The surface this binder covers on glutamate 5-kinase from Enterobacteriaceae is a set of largely hydrophobic β-strands, bordered by helices and an arginine-rich loop. Nothing here has been tested at the bench: the structures, and all effects on binding, are a model's predictions.

The target sequence is: MSESQTLVVKLGTSVLTGGSRRLNRAHIVELVRQCAQLHAMGHRIVIVTSGAIAAGREHLGYPELPATIASKQLLAAVGQSRLIQLWEQLFSIYGIHVGQMLLTPRRHGRQRTVPQRPRHSARAAG

The starting 86-residue minibinder is: MGPFEDLPPEKRARALRILDDLVEWFREHGIPLDRDIMTLHYDPENPDRVYAFVPEPDGSFTLIIIDLDDDDDDDLPVLAIAVELQ

In silico complex, binder last:
């Protein structure tokens, strides 16, 4: 490998759950294994993960909560802790340390309309 | 890989919003991604997955893999997990 490549993987909640109410741990284990292989080759990996609400619901046993932002915040707070722990534990199997960042939502009621973007990008290439 | 324009308009718009968020967010963390030279592709065998390639000046590239099927927690902070080279 002549150069170190960078891989950014944005995971949606449905990918993490496989469409069910619970996390699909088999899928996450396999993803970590693949990331560890790429890391051993010298590549840089960033995983941008969602699924904190789903993880929180699973951890708390699917409580009946009102459909409010406060309920979502509670579930996310619990689930975020469980997700961090899961990712760290799985990568530790390979002796890999991970850095973690909590990212503020950009599309969340405070969006900037698409900034001045050049017009010739986003074209598909085969 | 299929052409990005073959995706339904809603999926295209979502992919572009996610990319805008990632680009801005990564710029703030010292990982600039040049949106102008980025090329977009989709996987016909997995239509909820979009790929973005960003060539880098040193001859390497950045590959961004986006799962579009994310309809639940847009209003909450997300986690980035950086796997650093040891």
């Amino acid at each position: 490998m002549s150069e170190s490549q960078t891989l950014v993987v944005k995971l949606g909640t449905s990918v993490l759950t496989g469409g069910s109410r619970r996390l699909n741990r088999a899928h996450i284990v396999e993803l970590v294994r693949q990331c560890a292989q790429l890391h051993a080759m010298g590549h840089r990996i960033v995983i941008v993960t969602s699924g904190a609400i789903a993880a929180g619901r699973e951890h708390l046993g699917y409580p009946e909560l009102p459909a409010t932002i406060a309920s979502k915040q509670l579930l996310a707070a619990v689930g975020q802790s469980r997700l961090i722990q899961l990712w760290e534990q799985l990568f530790s199997i390979y002796g890999i340390h991970v850095g973690q960042m909590l990212l503020t939502p950009r599309r969340h009621g405070r969006q900037r309309t698409v900034p001045q973007r050049p017009r010739h990008s986003a074209r598909a290439a085969g | 890989m299929g052409p990005f324009e073959d995706l339904p308009p809603e999926k295209r718009a979502r992919a572009l919003r996610i990319l805008d968020d990632l680009v801005e967010w990564f710029r703030e963390h010292g990982i600039p991604l040049d949106r102008d030279i980025m090329t977009l592709h989709y996987d016909p065998e997995n239509p909820d997955r979009v790929y973005a390639f960003v060539p880098e000046p040193d001859g390497s590239f950045t590959l961004i893999i986006i799962d579009l099927d994310d309809d639940d927690d847009d209003d909450l902070p997300v986690l980035a997990i950086a796997v650093e080279l040891q």

The binder's third strand hydrogen-bonds along the target's Thr6 to Lys10, and its fourth runs between the target's Ile45 to Thr49 and Gly99 to Leu103. Its first helix lies across these strands and reaches the target's Arg106 and Arg107. Mutations are always in the binder, and each design is compared with the parent, the best design so far.

The first design combines Asp21Glu, Phe26Gln and His41Tyr. In the helix, Asp21 forms a salt bridge with the target's Arg107 and Phe26 rests on its Val8, Val46 and Val48, while His41 has no stable contact. The design ranks far lower and yields no reliable complex. A polar amide against those valines is a plausible cause, though the mutations cannot be separated.

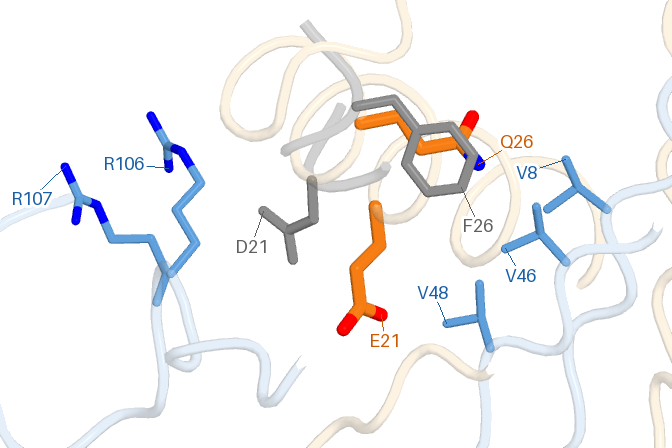
Phe26Gln and Asp21Glu by the target's Val8, Val46, Val48, Arg106 and Arg107, with old side chains gray, new ones orange and target residues blue. Only one of the repeated predictions is pictured each time, with dashes for its possible hydrogen bonds; the text counts only contacts that most of the models share.

Next come His41Arg, Ile81Tyr and Glu84Pro. Ile81, on the fourth strand, touches the target's Trp87 and Val98, and Glu84 makes a backbone hydrogen bond to its His39. By the score this is far inferior, again without a dependable pose. Tyrosine may be too large for the site, or proline may disturb the backbone beyond the strand.

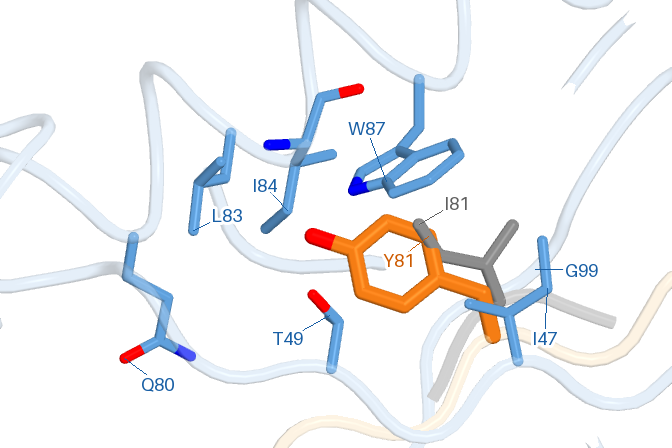
Ile81Tyr among the target's Ile47, Ile84 and Trp87.

Ala80Tyr, Val83Thr and Glu84Tyr alter the same stretch. Ala80 lies against the target's Met101 and Leu103, Val83 against its His39, Ile45 and Phe91, and Glu84 bonds to His39. The result ranks far lower, and the binder cannot be placed with confidence. Crowding at 80 or a hydroxyl in the greasy site at 83 could each be responsible.

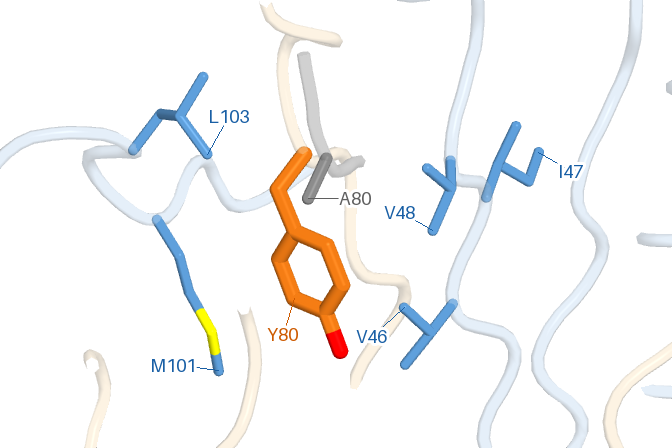
Ala80Tyr beside the target's Val48, Met101 and Leu103.

Ala82Phe is tried alone, at a residue whose only contact is backbone pairing with the target's Gly99. It ranks level with the parent, which stays. The ring reaches the target's Val46, but the pose shifts and the binder's Glu28 loses its salt bridge to Arg106, so gains and losses may cancel.

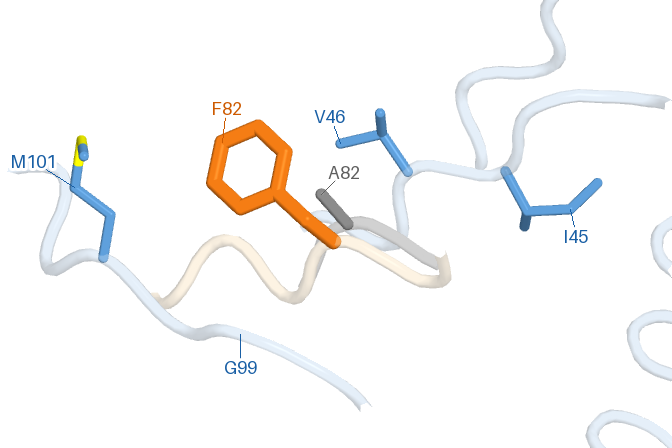
Ala82Phe near the target's Val46, Gly99 and Met101.

Ala82Phe returns with His29Glu and Asp67Phe. His29 touches the target's Met101, and Asp67, ending the third strand, pairs with its Lys10 while lying against Leu11 and Val15. This design is far superior by the score and becomes the parent. Glu29 and Phe67 keep their predecessors' partners, and Phe82 covers the target's Val46 and Met101. Trading a carboxylate for a ring beside leucine and valine makes chemical sense, but all we can say is that Phe82 alone was not enough.

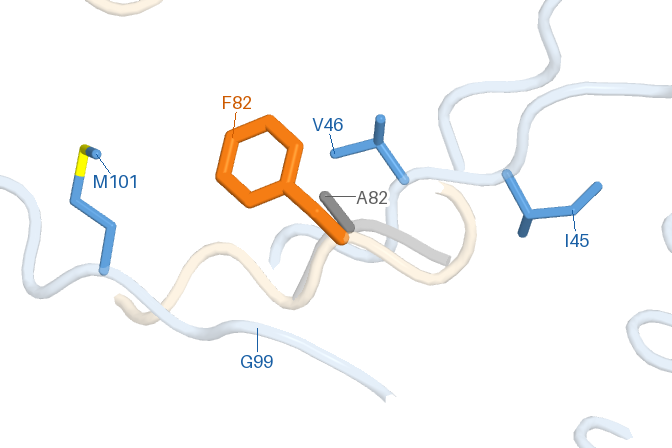
Ala82Phe with the target's Ile45, Val46, Gly99 and Met101.

On this parent, Leu79Arg and Ile81Val change the fourth strand, where Leu79 meets the target's Gln80, Leu83, Ile84 and Leu102, and Ile81 its Trp87 and Val98. The ranking is essentially unchanged, and neither is kept. Arg79 holds on to Ile84 and Leu102 and hydrogen-bonds to the target's Gln100, while Val81 retains isoleucine's contacts. Arginine's aliphatic stem probably stands in for leucine.

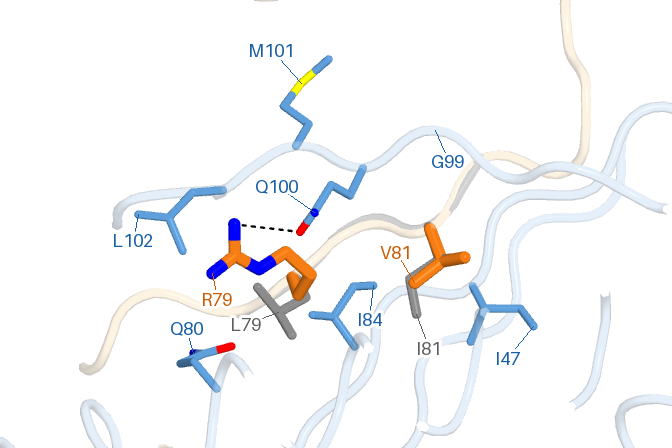
Leu79Arg and Ile81Val with the target's Ile47, Ile84, Gln100 and Leu102.

Leu63Ile and Phe67Lys fall on the third strand, where Leu63 touches the target's Leu7 and Phe67 its Leu11 and Val15. The pair ranks lower. Ile63 keeps its backbone pairing, but Lys67 loses both Leu11 and the backbone bond to the target's Lys10. A charge may suit this hydrophobic spot poorly, although Ile63 could share the cost.

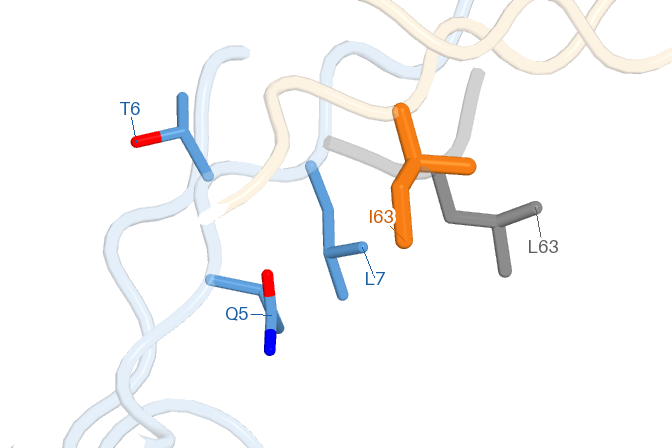
Leu63Ile against the target's Gln5, Thr6 and Leu7.

Ile81Glu stands alone, replacing a residue that pairs with the target's Ile47 and contacts its Trp87 and Val98. It is far inferior by the score. The glutamate loses all of these and touches only the target's Val46, and the binder's Pro77 and Val78 lose contacts too. Most likely this hydrophobic site cannot accommodate a carboxylate, and the strand is displaced.

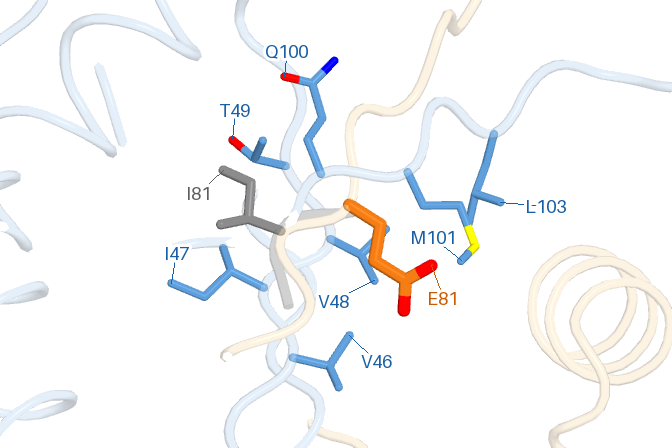
Ile81Glu near the target's Val46, Ile47 and Gln100.

Phe61Met and Phe82Leu each remove a ring, the first from the target's Gln5 and the second from its Val46 and Met101. Together they rank far lower. Met61 loses Gln5, whereas Leu82 keeps the old partners. The contacts hardly explain so large a fall, and neither mutation is isolated.

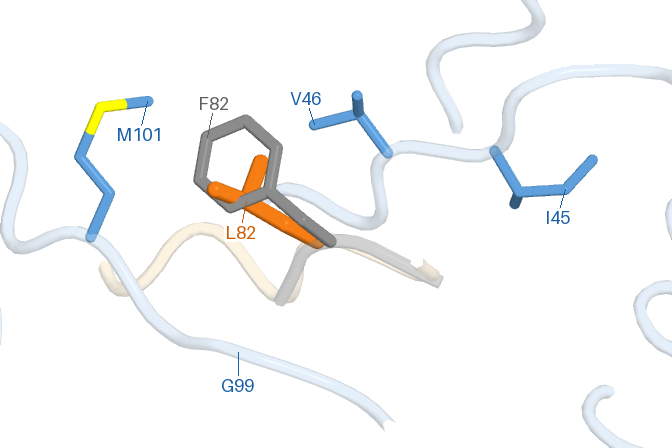
Phe82Leu by the target's Val46, Gly99 and Met101.

In Ser60Thr with Val78Glu, the serine only grazes the target's Ser4 and Gln5, while the loop valine contacts its Val48, Thr49 and Leu103 and pairs with the Leu103 backbone. The score finds little difference, so the parent stands. Thr60 remains peripheral, and Glu78 gives up the valine's close contacts. Perhaps a loop can turn a charge toward solvent more easily than a strand can.

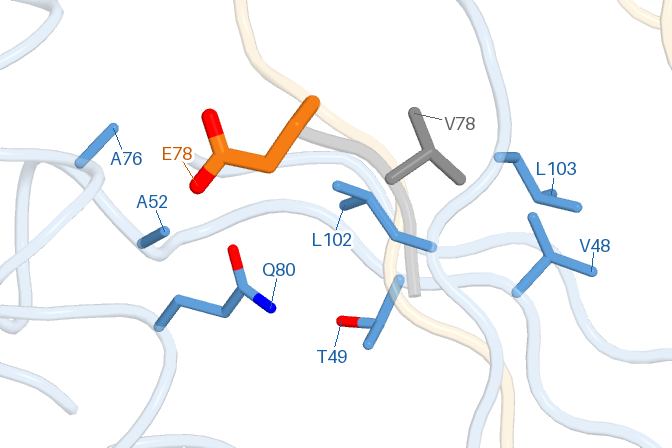
Val78Glu near the target's Val48, Thr49, Leu102 and Leu103.

Arg17Met and Glu28Gln change helix residues that have no persistent target contact in this parent. The design ranks about equal and is not adopted. Neither new side chain engages the target, which fits the neutral outcome.

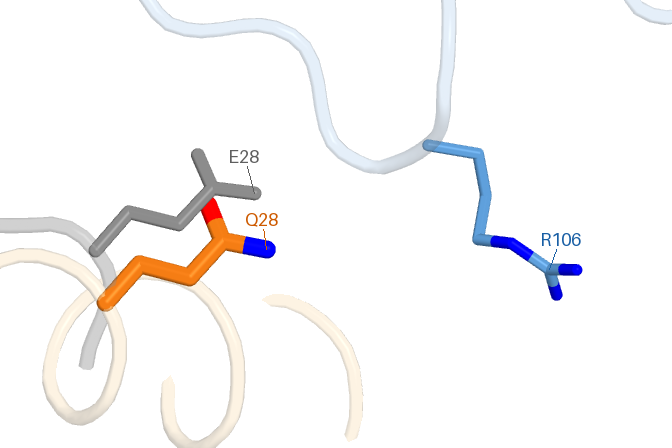
Glu28Gln and the target's Arg106.

Thr62Ile comes with Phe82Asp. Thr62 rests on the target's Thr6, and Phe82 on its Val46 and Met101. By the score, the design is far inferior. Ile62 keeps Thr6, while Asp82 exchanges its hydrophobic contacts for a salt bridge to the target's Arg44. Since alanine and phenylalanine ranked alike here earlier, charge beside a nonpolar patch may matter more than lost bulk, though Ile62 is not cleared.

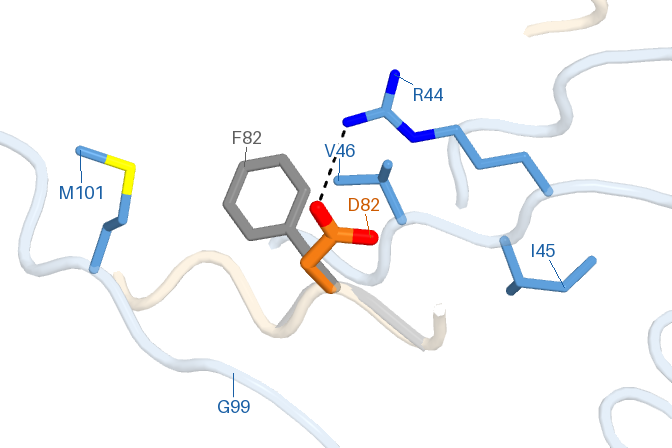
Phe82Asp with the target's Arg44, Val46 and Met101.

Pro77Gly is a single change in the loop before the fourth strand, where proline touches the target's Leu102. It ranks higher and is carried forward. Glycine makes only glancing contacts, but the binder's Asp74 now reaches the target's Ile53, and Asp75 reaches Pro105 and the Arg106 backbone. Added flexibility probably lets this acidic loop settle against the target.

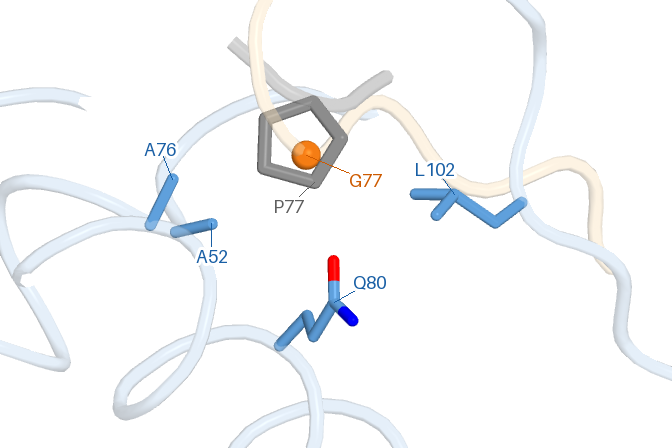
Pro77Gly among the target's Ala52, Ala76, Gln80 and Leu102.

The following design carries Ile18Leu, Glu28Gln and Phe61Met. In the current parent, Ile18 contacts the target's Lys10, Glu28 has a salt bridge to its Arg106, and Phe61 lies on its Gln5. The combination is inferior by the score. Leu18 and Gln28 make only faint contact, and Met61 keeps its backbone bonds but no longer lies against Gln5. Several small losses may add up, and Glu28Gln this time has a salt bridge to lose.

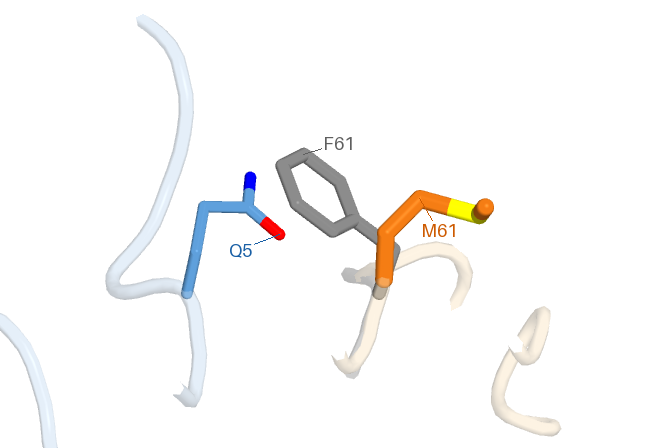
Phe61Met beside the target's Gln5.

Leu85Ile alters a tail residue that just brushes the target's His97 and Val98. It ranks alongside the parent and is set aside. Isoleucine is equally loosely engaged, near the target's His97 and Gly99, so the swap presumably has little to act on.

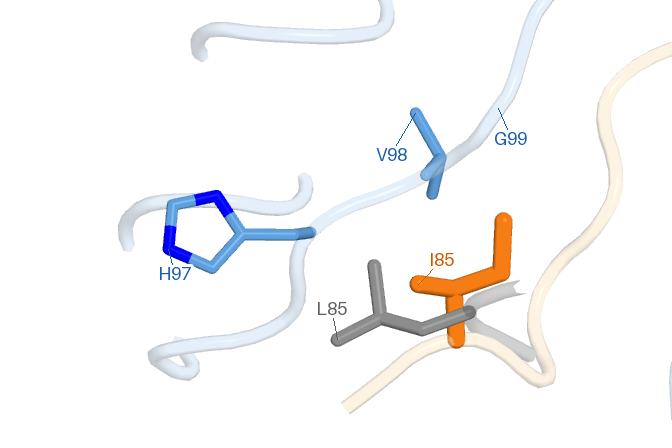
Leu85Ile near the target's His97, Val98 and Gly99.

Phe67Val and Ile81Leu both keep hydrophobic character. Phe67 now contacts the target's Val9, Leu11 and Val15, and Ile81 its Ile47, Trp87, Val98 and Gln100. This design ranks lower. Backbone pairing survives, but Val67 misses Val9, and Leu81 misses Val98 and Gln100. Size at 67 or β-branching at 81 may therefore count as well.

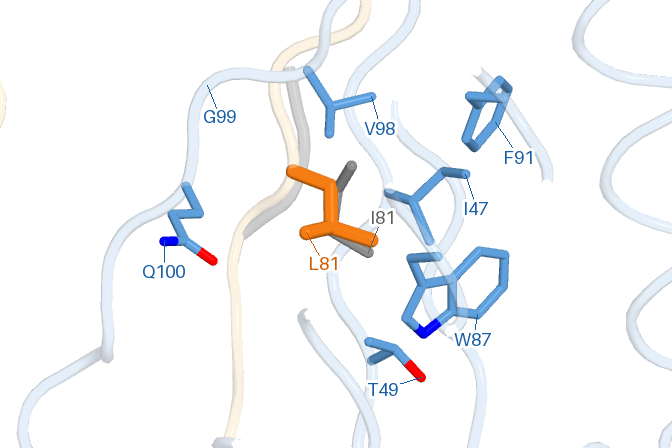
Ile81Leu among the target's Ile47, Trp87, Val98 and Gln100.

Val83Ile adds a carbon where valine meets the target's His39, Ile45 and Phe91. The score is effectively the same, and valine stays. Isoleucine keeps these partners and the backbone pairing, suggesting that there is room for the extra carbon but little to gain from it.

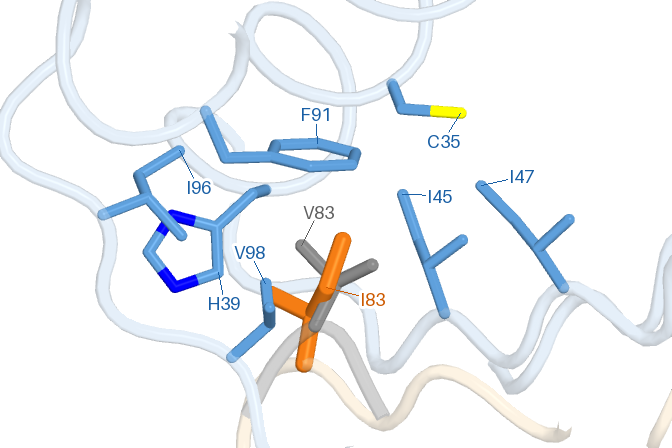
Val83Ile with the target's His39, Ile45 and Phe91.

Arg14Leu and Leu85Pro pair a helix residue that has no lasting target contact with the tail leucine that skims the target's His97 and Val98. The design is superior by the score and takes over as parent. Leu14 remains off the interface, while Pro85 lies against the target's Gly42, His43 and Arg44. Proline may steer the tail onto that turn, but an indirect effect of Leu14 cannot be excluded.

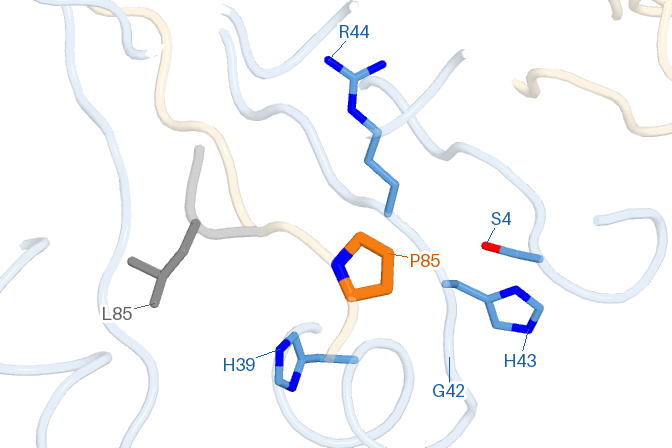
Leu85Pro by the target's Gly42, His43 and Arg44, with the old binder laid onto the new pose.

Asp21Glu, Thr62Gln and Leu63Ile are then combined. Asp21 touches the target's Arg106 and pairs in charge with its Arg107, Thr62 contacts its Thr6, and Leu63 its Leu7. The design ranks lower. Glu21 has no stable contact, Gln62 scarcely reaches Thr6, and Ile63 keeps its backbone bonds but loses Leu7. Any of these losses could contribute, and keeping a negative charge at 21 does not preserve the salt bridge in this model.

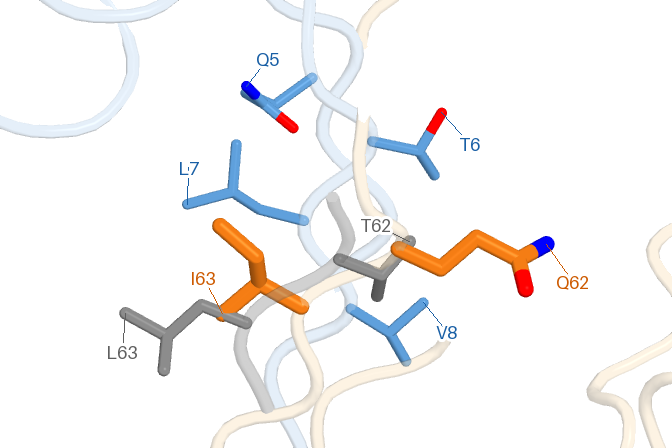
Leu63Ile and Thr62Gln along the target's Gln5, Thr6, Leu7 and Val8.

The best design overall thus carries Arg14Leu, His29Glu, Asp67Phe, Pro77Gly, Ala82Phe and Leu85Pro. It ranks far higher than the start, and its interface is confidently predicted.

Its sequence is: MGPFEDLPPEKRALALRILDDLVEWFREEGIPLDRDIMTLHYDPENPDRVYAFVPEPDGSFTLIIIFLDDDDDDDLGVLAIFVEPQ

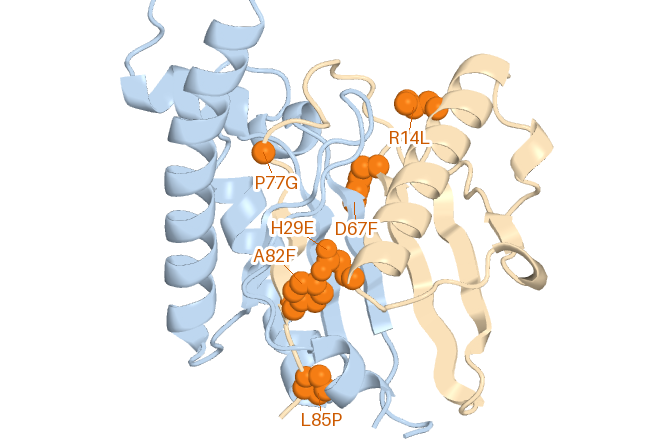
The final complex, with the target pale blue, the binder pale orange and side chains that differ from the start as orange spheres.

The predictions favor a binder that pairs its backbone with the target's strands, through binder residues 61 to 67 and 78 to 83, and covers the neighboring surface with well-fitted nonpolar side chains. The clearest preference is at 81, facing the target's Trp87 and Val98, where isoleucine or apparently valine suits and glutamate is heavily penalized. Position 83 accepts valine or isoleucine. Mostly on the evidence of combined mutations, the model also prefers phenylalanine at 26, 61, 67 and 82, leucine at 63 and alanine at 80.

Around that core, the favored design sets Asp21, Glu28 and Glu29 against the target's Arg107, Arg106 and Arg117, with a flexible glycine at 77 and a proline at 85 beside the target's Gly42 to Arg44. Charge appears tolerable at 78 and 79. The predictions argue against it at 81, and probably at 67 and 82, even when a new salt bridge is on offer, and they caution against tyrosine at 80 or 81 and a polar residue at 26.